# A minibinder for an Acetobacteraceae cupin domain-containing protein

Our target was a cupin domain-containing protein from Acetobacteraceae.

Target sequence: MKKILLACALGLAGPAIAQQAPNPHAGHGIPAPTASFKAVVLLETPLQGTEHRIYRLYTIDLGPGGATPRHMHPGDEIALVTEGAVTLEMQGEEPRTFQAGQTFHPRPMTPHVARNASSTAPAKLTVSSITEAGKPSTIMVPLTN

Starting binder: MRLIFNETSLDEIRRAIIEMKSFLKAFSKDPNFDEEDRKVFKKMFEVLVSLQPEVKEEWKKQQ

Structure prediction before any mutation:
């Protein structure tokens, strides 16, 4: 029987933003920044012969205006946009926006944010990753400036 | 291997595997990626290929 293991280390629902007073631009049609991200692991397996590496396939939902925390991965990831549009903000690079059907690859140990490009529509990603067991799969890298 | 499908249908998981596998196969040959990246994508592709029969068997149990 399959076990359910949901890692909640990916920075659950944005911090105090959801508790802020309504956005002054929120007359109509501009929702307050209450958007969140949610990661759901679909499958994971240790890799045979690669000394405790773990493969994961997971999804990320980004609500309107939502974004991942700023973070990086020691391992490798490739993300496929399956709904909406996502702007990838990689440290040291110009932001790039990807539509559904497109992919991006944040290189290991490179801080980034994946941000929903829409303030009104959701975005979704499917992510394929390889990480080392016993190391964090995600390292938070808040801005130092 | 752990299949985590209590909140996501097995059909959605199966489709996600098929779709991602297709992209990884293409990217493992895409010269816009470095050789190191292409090798990683090929490894990810091979993992999904090896998992697909087990997911298909589980999906059949729900039919």
């Amino acid at each position: 029987m399959k076990k359910i293991l949901l890692a909640c280390a990916l920075g659950l629902a944005g911090p105090a933003i959801a508790q802020q007073a309504p956005n002054p631009h929120a007359g109509h049609g501009i929702p307050a920044p209450t958007a969140s991200f949610k990661a759901v692991v679909l499958l994971e397996t240790p890799l045979q012969g690669t000394e405790h590496r773990i493969y994961r396939l997971y999804t990320i939902d980004l609500g309107p205006g939502g974004a991942t925390p700023r973070h990086m991965h020691p391992g490798d990831e490739i993300a496929l946009v399956t709904e909406g549009a996502v702007t990838l903000e990689m440290q040291g690079e110009e932001p790039r926006t990807f539509q559904a059907g497109q992919t991006f690859h944040p290189r290991p140990m490179t801080p980034h944010v994946a941000r929903n490009a829409s303030s009104t529509a959701p975005a979704k990603l499917t992510v394929s990753s390889i990480t080392e067991a016993g190391k964090p799969s995600t390292i938070m890298v808040p801005l130092t400036n | 291997m752990r299949l985590i499908f209590n909140e996501t249908s097995l059909d959605e998981i199966r489709r996600a595997i098929i779709e991602m596998k297709s992209f990884l196969k293409a990217f493992s040959k895409d010269p816009n990626f470095d050789e190191e990246d292409r090798k990683v994508f090929k490894k990810m592709f091979e993992v999904l290929v090896s998992l697909q029969p087990e997911v298909k068997e589980e999906w059949k149990k729900q039919q």

Every structure and outcome here was predicted by computer, not measured.

## The binder's strand and helices

We began with R2N+K43I. On the binder's strand, R2 grazed target E44, while K43 in its second helix rested on target I130. The pair was predicted to leave the complex about as stable as before. N2 made a backbone hydrogen bond with E44 and I43 still met I130, suggesting that neither positive charge was essential. The starting sequence remained our working design.

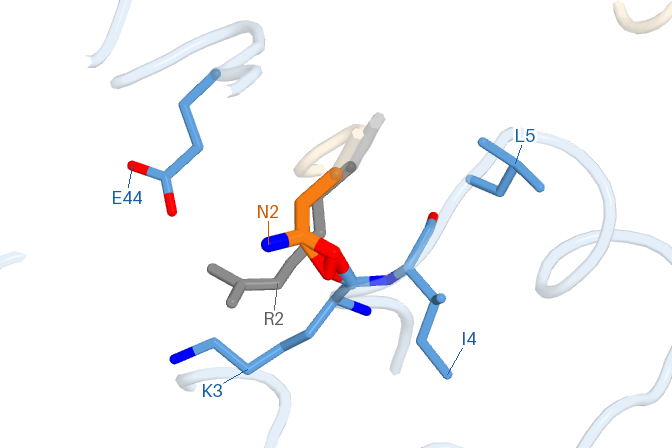
R2N, with the old binder laid onto the new pose: old side chain gray, new one orange, and target K3, I4, L5 and E44 blue. These views use one predicted model apiece and draw its polar contacts as dashes; the discussion ignores those that don't recur across predictions.

Next came F23Y+D37S. First-helix F23 lay against target L80 and G101, and second-helix D37 hydrogen-bonded to target H105 and formed a salt bridge with target R107. In the model, the change seemed to hurt. Y23 kept its neighbors and S37 the hydrogen bond, but that bridge vanished and the binder shifted. Either the lost charge or the added hydroxyl could have been responsible.

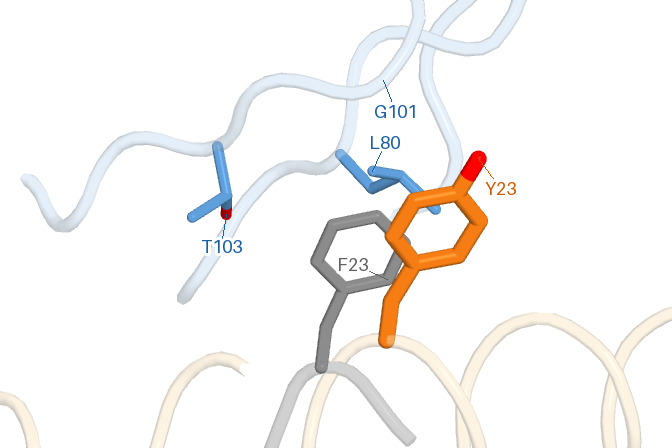
F23Y beside target L80, G101 and T103.

F5V altered a binder loop residue with no lasting target contact. If tested, it was expected to come out level with the working design. Valine found no partner either, which probably explained the indifference.

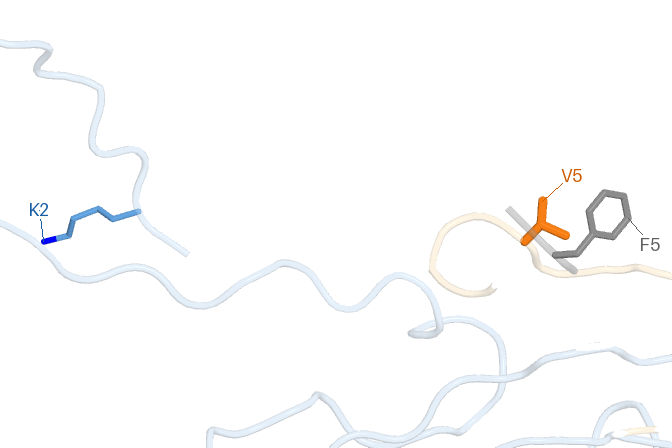
F5V with target K2.

In I17V+E36R, first-helix I17 had leaned on target L43, while second-helix E36 had no regular partner. These mutations were predicted to stabilize the complex, and we carried both forward. V17 only brushed target L43 and L57, but R36 formed a salt bridge with target D76. Reversing a negative charge near that aspartate was the likelier benefit, though neither mutation was tried alone.

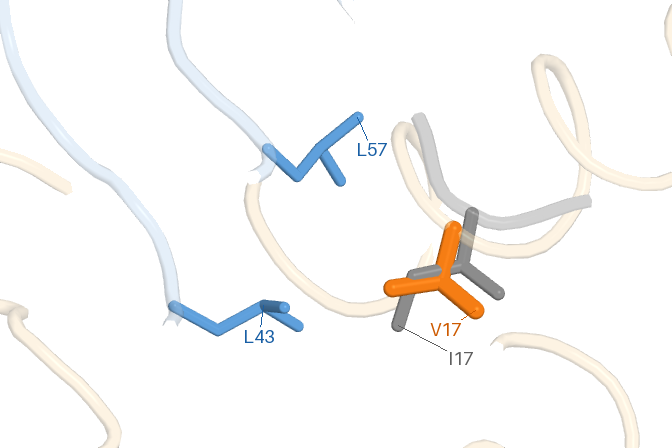
I17V beside target L43 and L57.

M1L changed the binder's first residue, which lightly touched target E44 and T45. It seemed to hurt predicted binding badly. The candidate could not be placed on the target with confidence, so there were no reliable contacts to explain why.

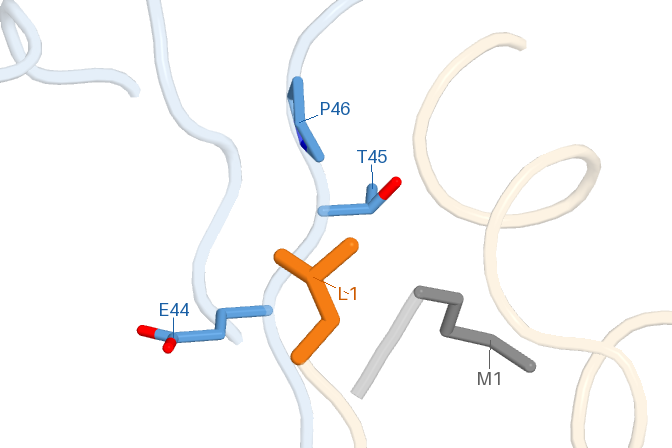
M1L laid onto the earlier design's pose, near target E44, T45 and P46.

## The first helix

L24T+F27L shrank two side chains: L24 had skimmed target I78 and S128, and F27 had covered target I78 and T103. This candidate was expected to finish ahead of the working design, and it took over. T24 still skimmed S128, L27 kept I78, and binder F23 now reached T103, although binder D37 lost its hydrogen bond to target H105. Together, the smaller residues may have let the helix settle more comfortably.

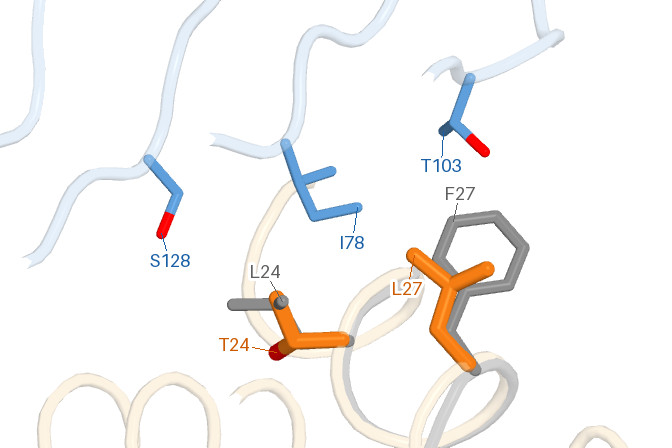
F27L and L24T near target I78, T103 and S128, with the old binder laid onto the new pose.

I13T put a polar group where isoleucine met target L42. The modelled stability of the complex hardly moved. Threonine, also branched near the backbone, kept the L42 contact, which was apparently enough.

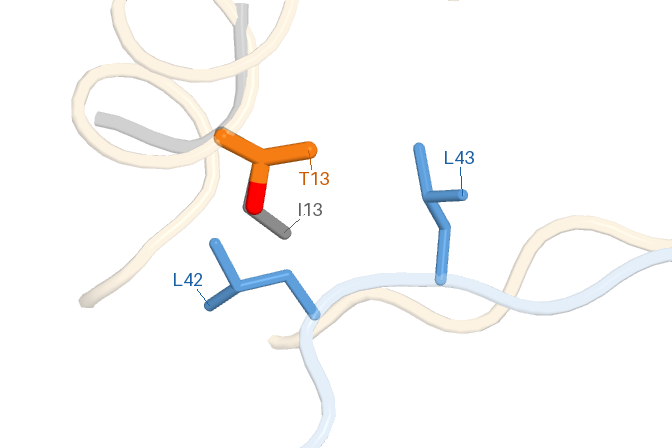
I13T beside target L42 and L43.

## The strand, its loops and the second helix

I4Y changed a strand residue that touched target V41 and shared a backbone hydrogen bond with target L42. It seemed to help predicted binding, and it joined the working design. Tyrosine kept those interactions, spread across target L42 and E44, and hydrogen-bonded to E44. A broad ring with a polar tip plausibly suited this partly greasy, partly acidic target strand.

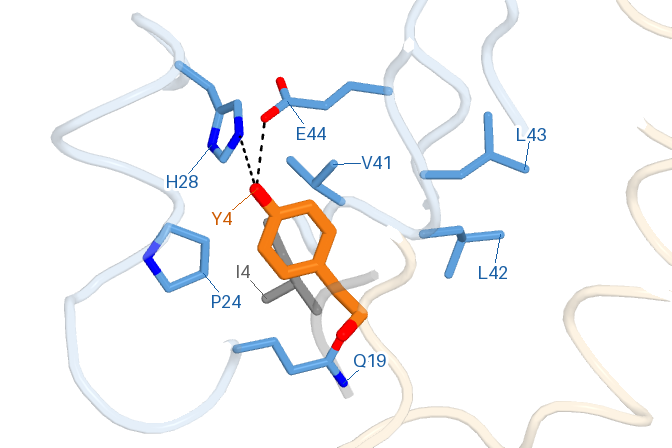
I4Y among target Q19, P24, H28 and V41 through E44.

Then came M1F+M44D. Binder M1 had grazed target E44 and T45, while second-helix M44 nestled among target Y55, D76, E77 and S128 through I130. In a test, we would have expected this candidate to trail the working design. F1 rested on T45, and D44 hydrogen-bonded to Y55 and S128, but binder L27 lost target I78. Burying a carboxylate near the target's acids probably cost more than those bonds repaid, though M1F may have contributed.

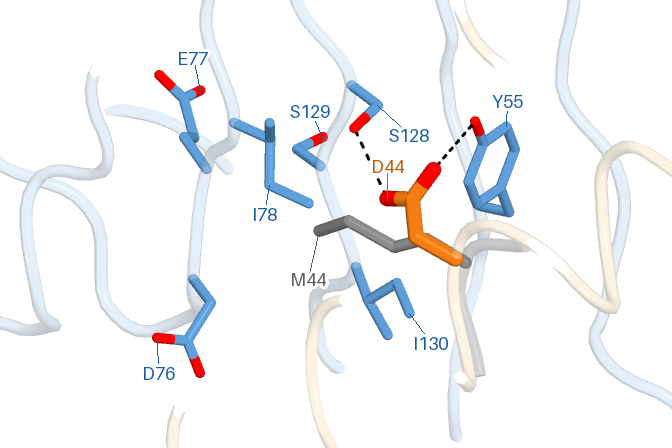
M44D among target Y55, D76 through I78, and S128 through I130.

F5V returned, now that binder F5 brushed target Q19. The computed complex was about as stable as before. V5 grazed target A7 and C8, and binder M44 lost touch with target E77, so those contacts presumably mattered little.

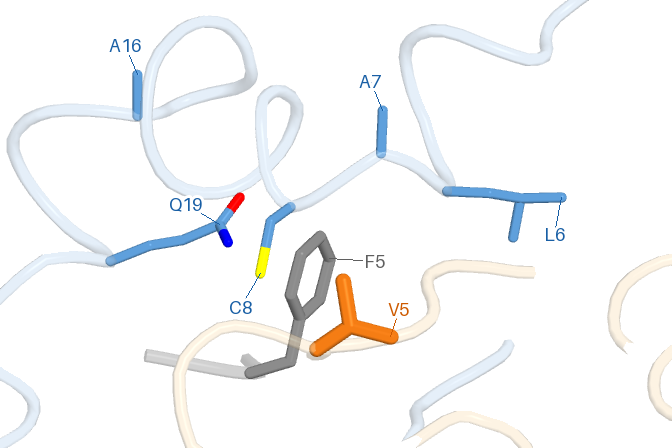
F5V near target L6, A7, C8, A16 and Q19.

## Side chains facing the target's strands

In Y4H+F23L, Y4 had spanned target V41, L42 and E44, and F23 had covered target L80, G101 and T103. The change seemed to weaken predicted binding. H4 preserved the hydrogen bonds but lay against target L43 instead of E44, and L23 lost G101. Binder D37 also lost its bridge to target R107. The smaller ring at position 4 may have fitted less well, but the two effects could not be separated.

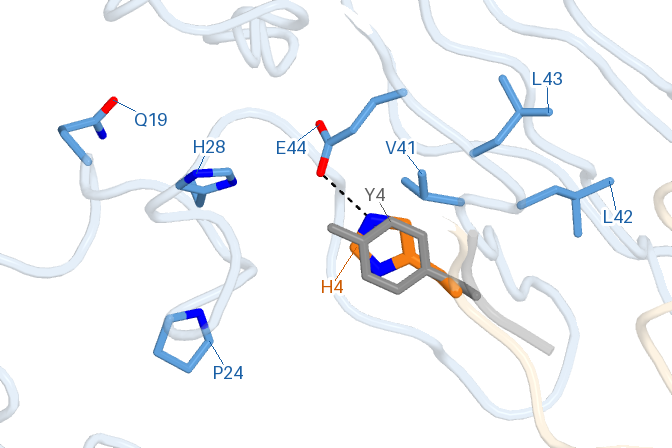
Y4H among target Q19, P24, H28 and V41 through E44.

F23K+L51I replaced that same phenylalanine, along with a second-helix leucine touching target L43, T45 and Y55. The forecast put it level with the working design. K23 retained target L80 and T103 and hydrogen-bonded to the backbone of target G101, while I51 kept only L43. Lysine's long carbon chain may have stood in for the ring.

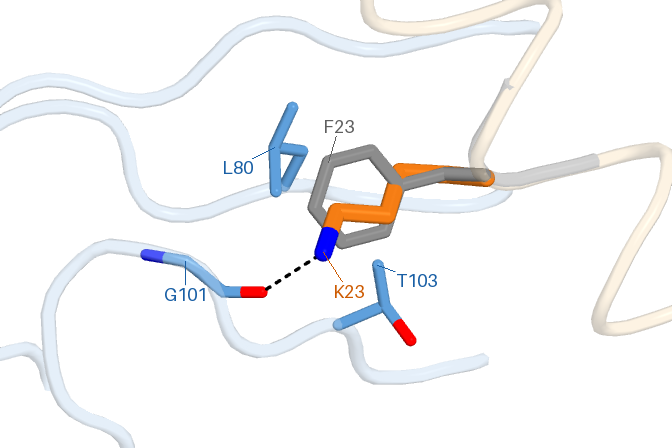
F23K beside target L80, G101 and T103.

I13M lengthened the first-helix residue resting on target L42. It was predicted to destabilize the complex. Methionine reached both L42 and target L43, while binder M44 lost target E77, a loss tolerated earlier. The contacts thus offered little explanation, though position 13 perhaps preferred the compact branching of isoleucine and threonine.

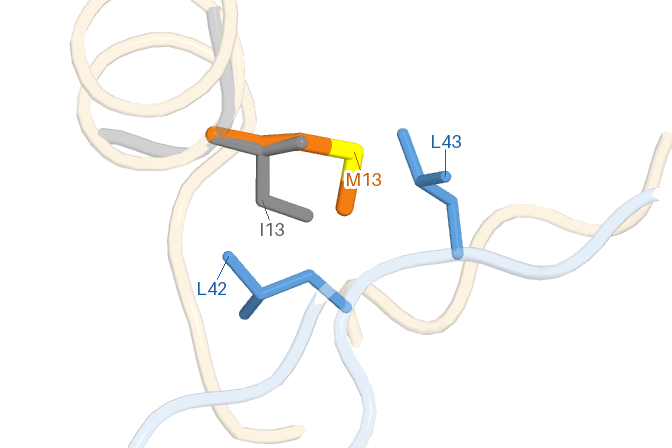
I13M near target L42 and L43, with the old binder laid onto the new pose.

F23M removed the ring lying over target L80, G101 and T103. It seemed to do almost nothing to predicted affinity. Methionine held only T103, suggesting that an aromatic residue was optional here.

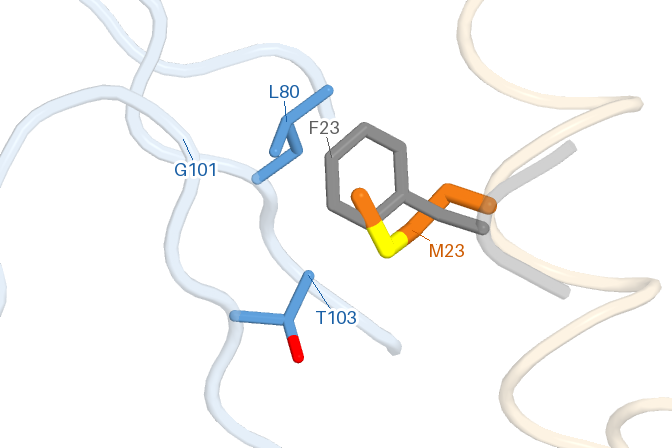
F23M beside target L80, G101 and T103.

## The binder's two ends and the second helix

R2W enlarged a strand residue whose backbone hydrogen-bonded to target E44. If tested, it was expected to tie with the working design. Tryptophan kept that bond and added contact with target L5 and E44, yet the extra surface apparently bought little.

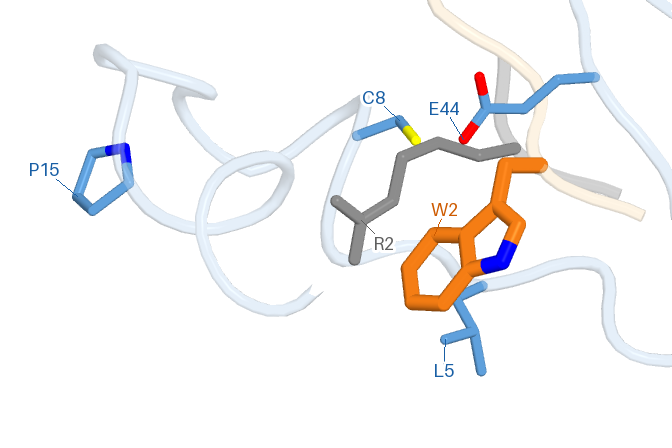
R2W near target L5, C8, P15 and E44.

R2A+D34N trimmed that same arginine and neutralized a binder loop aspartate paired with target R107. Predicted stability was essentially unchanged. A2 retained the backbone bond to target E44, while neither N34 nor binder D37 bridged to R107. Those bridges may have been worth little, as is common where water competes for charges.

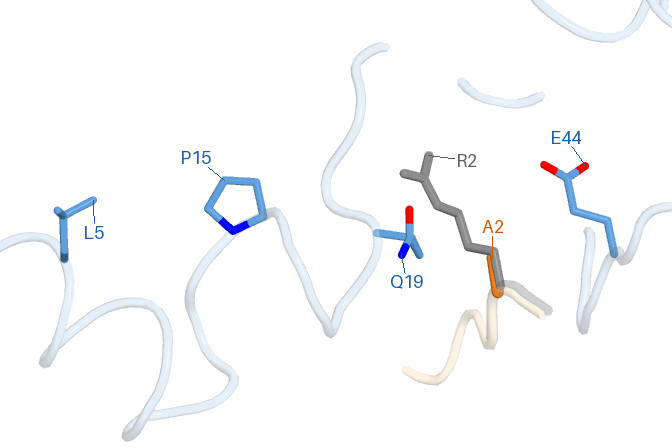
R2A near target L5, P15, Q19 and E44.

R2N+Y4K changed the residues whose backbones paired with target E44 and L42, respectively. In the model, this seemed to hurt. Both new residues merely grazed the target and the pairing disappeared. Binder L3 also left target L43, and binder E7 lost its salt bridge to target K38. Because R2N had been tolerated in an earlier pair, losing tyrosine was the likelier cause.

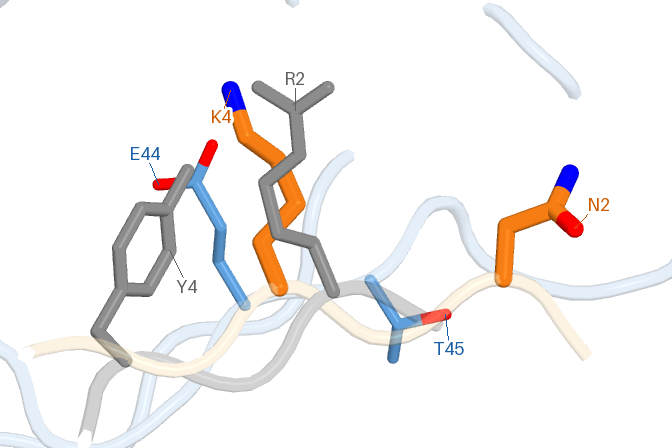
Y4K and R2N near target E44 and T45, with the old binder laid onto the new pose.

In F5M+E54A, loop residue F5 had brushed target Q19, and second-helix E54 had no consistent partner. The candidate was expected to run even with the working design. Neither replacement engaged the target, consistent with both positions being peripheral.

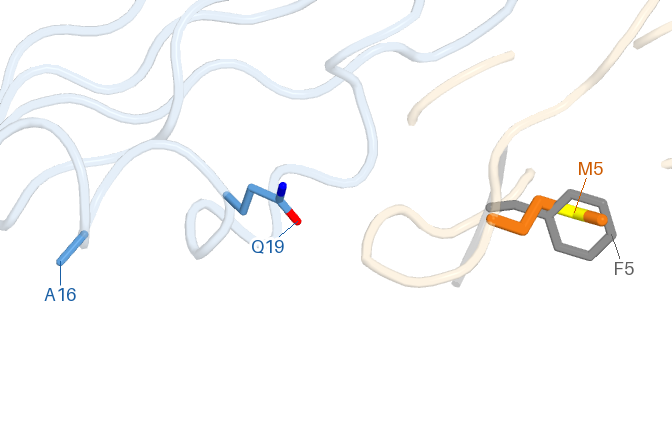
F5M near target A16 and Q19.

Y4F+M44F removed the hydroxyl from the tyrosine bonded to target E44, and put a ring where methionine fitted among target Y55, D76, E77 and S128 through I130. The pair was predicted to destabilize the complex severely. Both rings made broad contact, but the side-chain bond to E44 disappeared and the binder shifted. Its R36 lost target D76, its M20 and L27 lost target L57 and I78, and its K43 approached the similarly charged target R53. A rigid ring at position 44 may have displaced the helix, although the missing hydroxyl could have shared the blame.

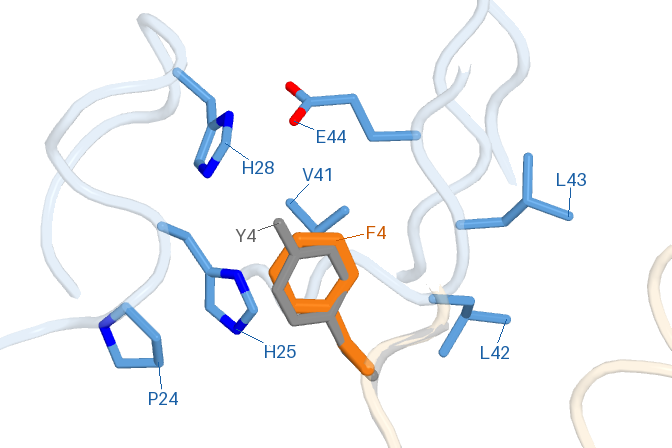
Y4F among target P24, H25, H28 and V41 through E44.

## The whole interface

The best design carried I4Y+I17V+L24T+F27L+E36R. Its interface was modelled with confidence, and it was predicted to bind far better than the starting sequence.

Final binder: MRLYFNETSLDEIRRAVIEMKSFTKALSKDPNFDERDRKVFKKMFEVLVSLQPEVKEEWKKQQ

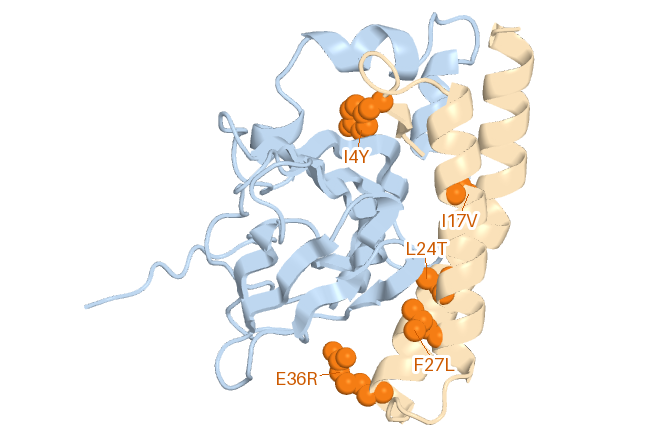
The final complex, with the target pale blue, the binder pale orange and side chains that differ from the start as orange spheres.

So what did this target want? The predictions favored a binder strand paired with target L42 and E44, carrying tyrosine at position 4 for both packing and hydrogen bonding. In the first helix, they favored a compact, branched residue at 13 and the smaller T24 and L27 together. Binder M20, never varied, lay against target L57 and T126 through S128. In the second helix, they favored flexible, nonpolar methionine at 44, and arginine at 36 facing target D76, which had arrived together with V17.

Binder positions 2, 5 and 23 allowed variety, and the bridges to target R107 looked dispensable. The predictions argued directly against leucine at 1 and methionine at 13. Less certainly, because these mutations came in pairs, they also argued against F23Y+D37S, against replacing Y4, and against an acid or a rigid ring at 44.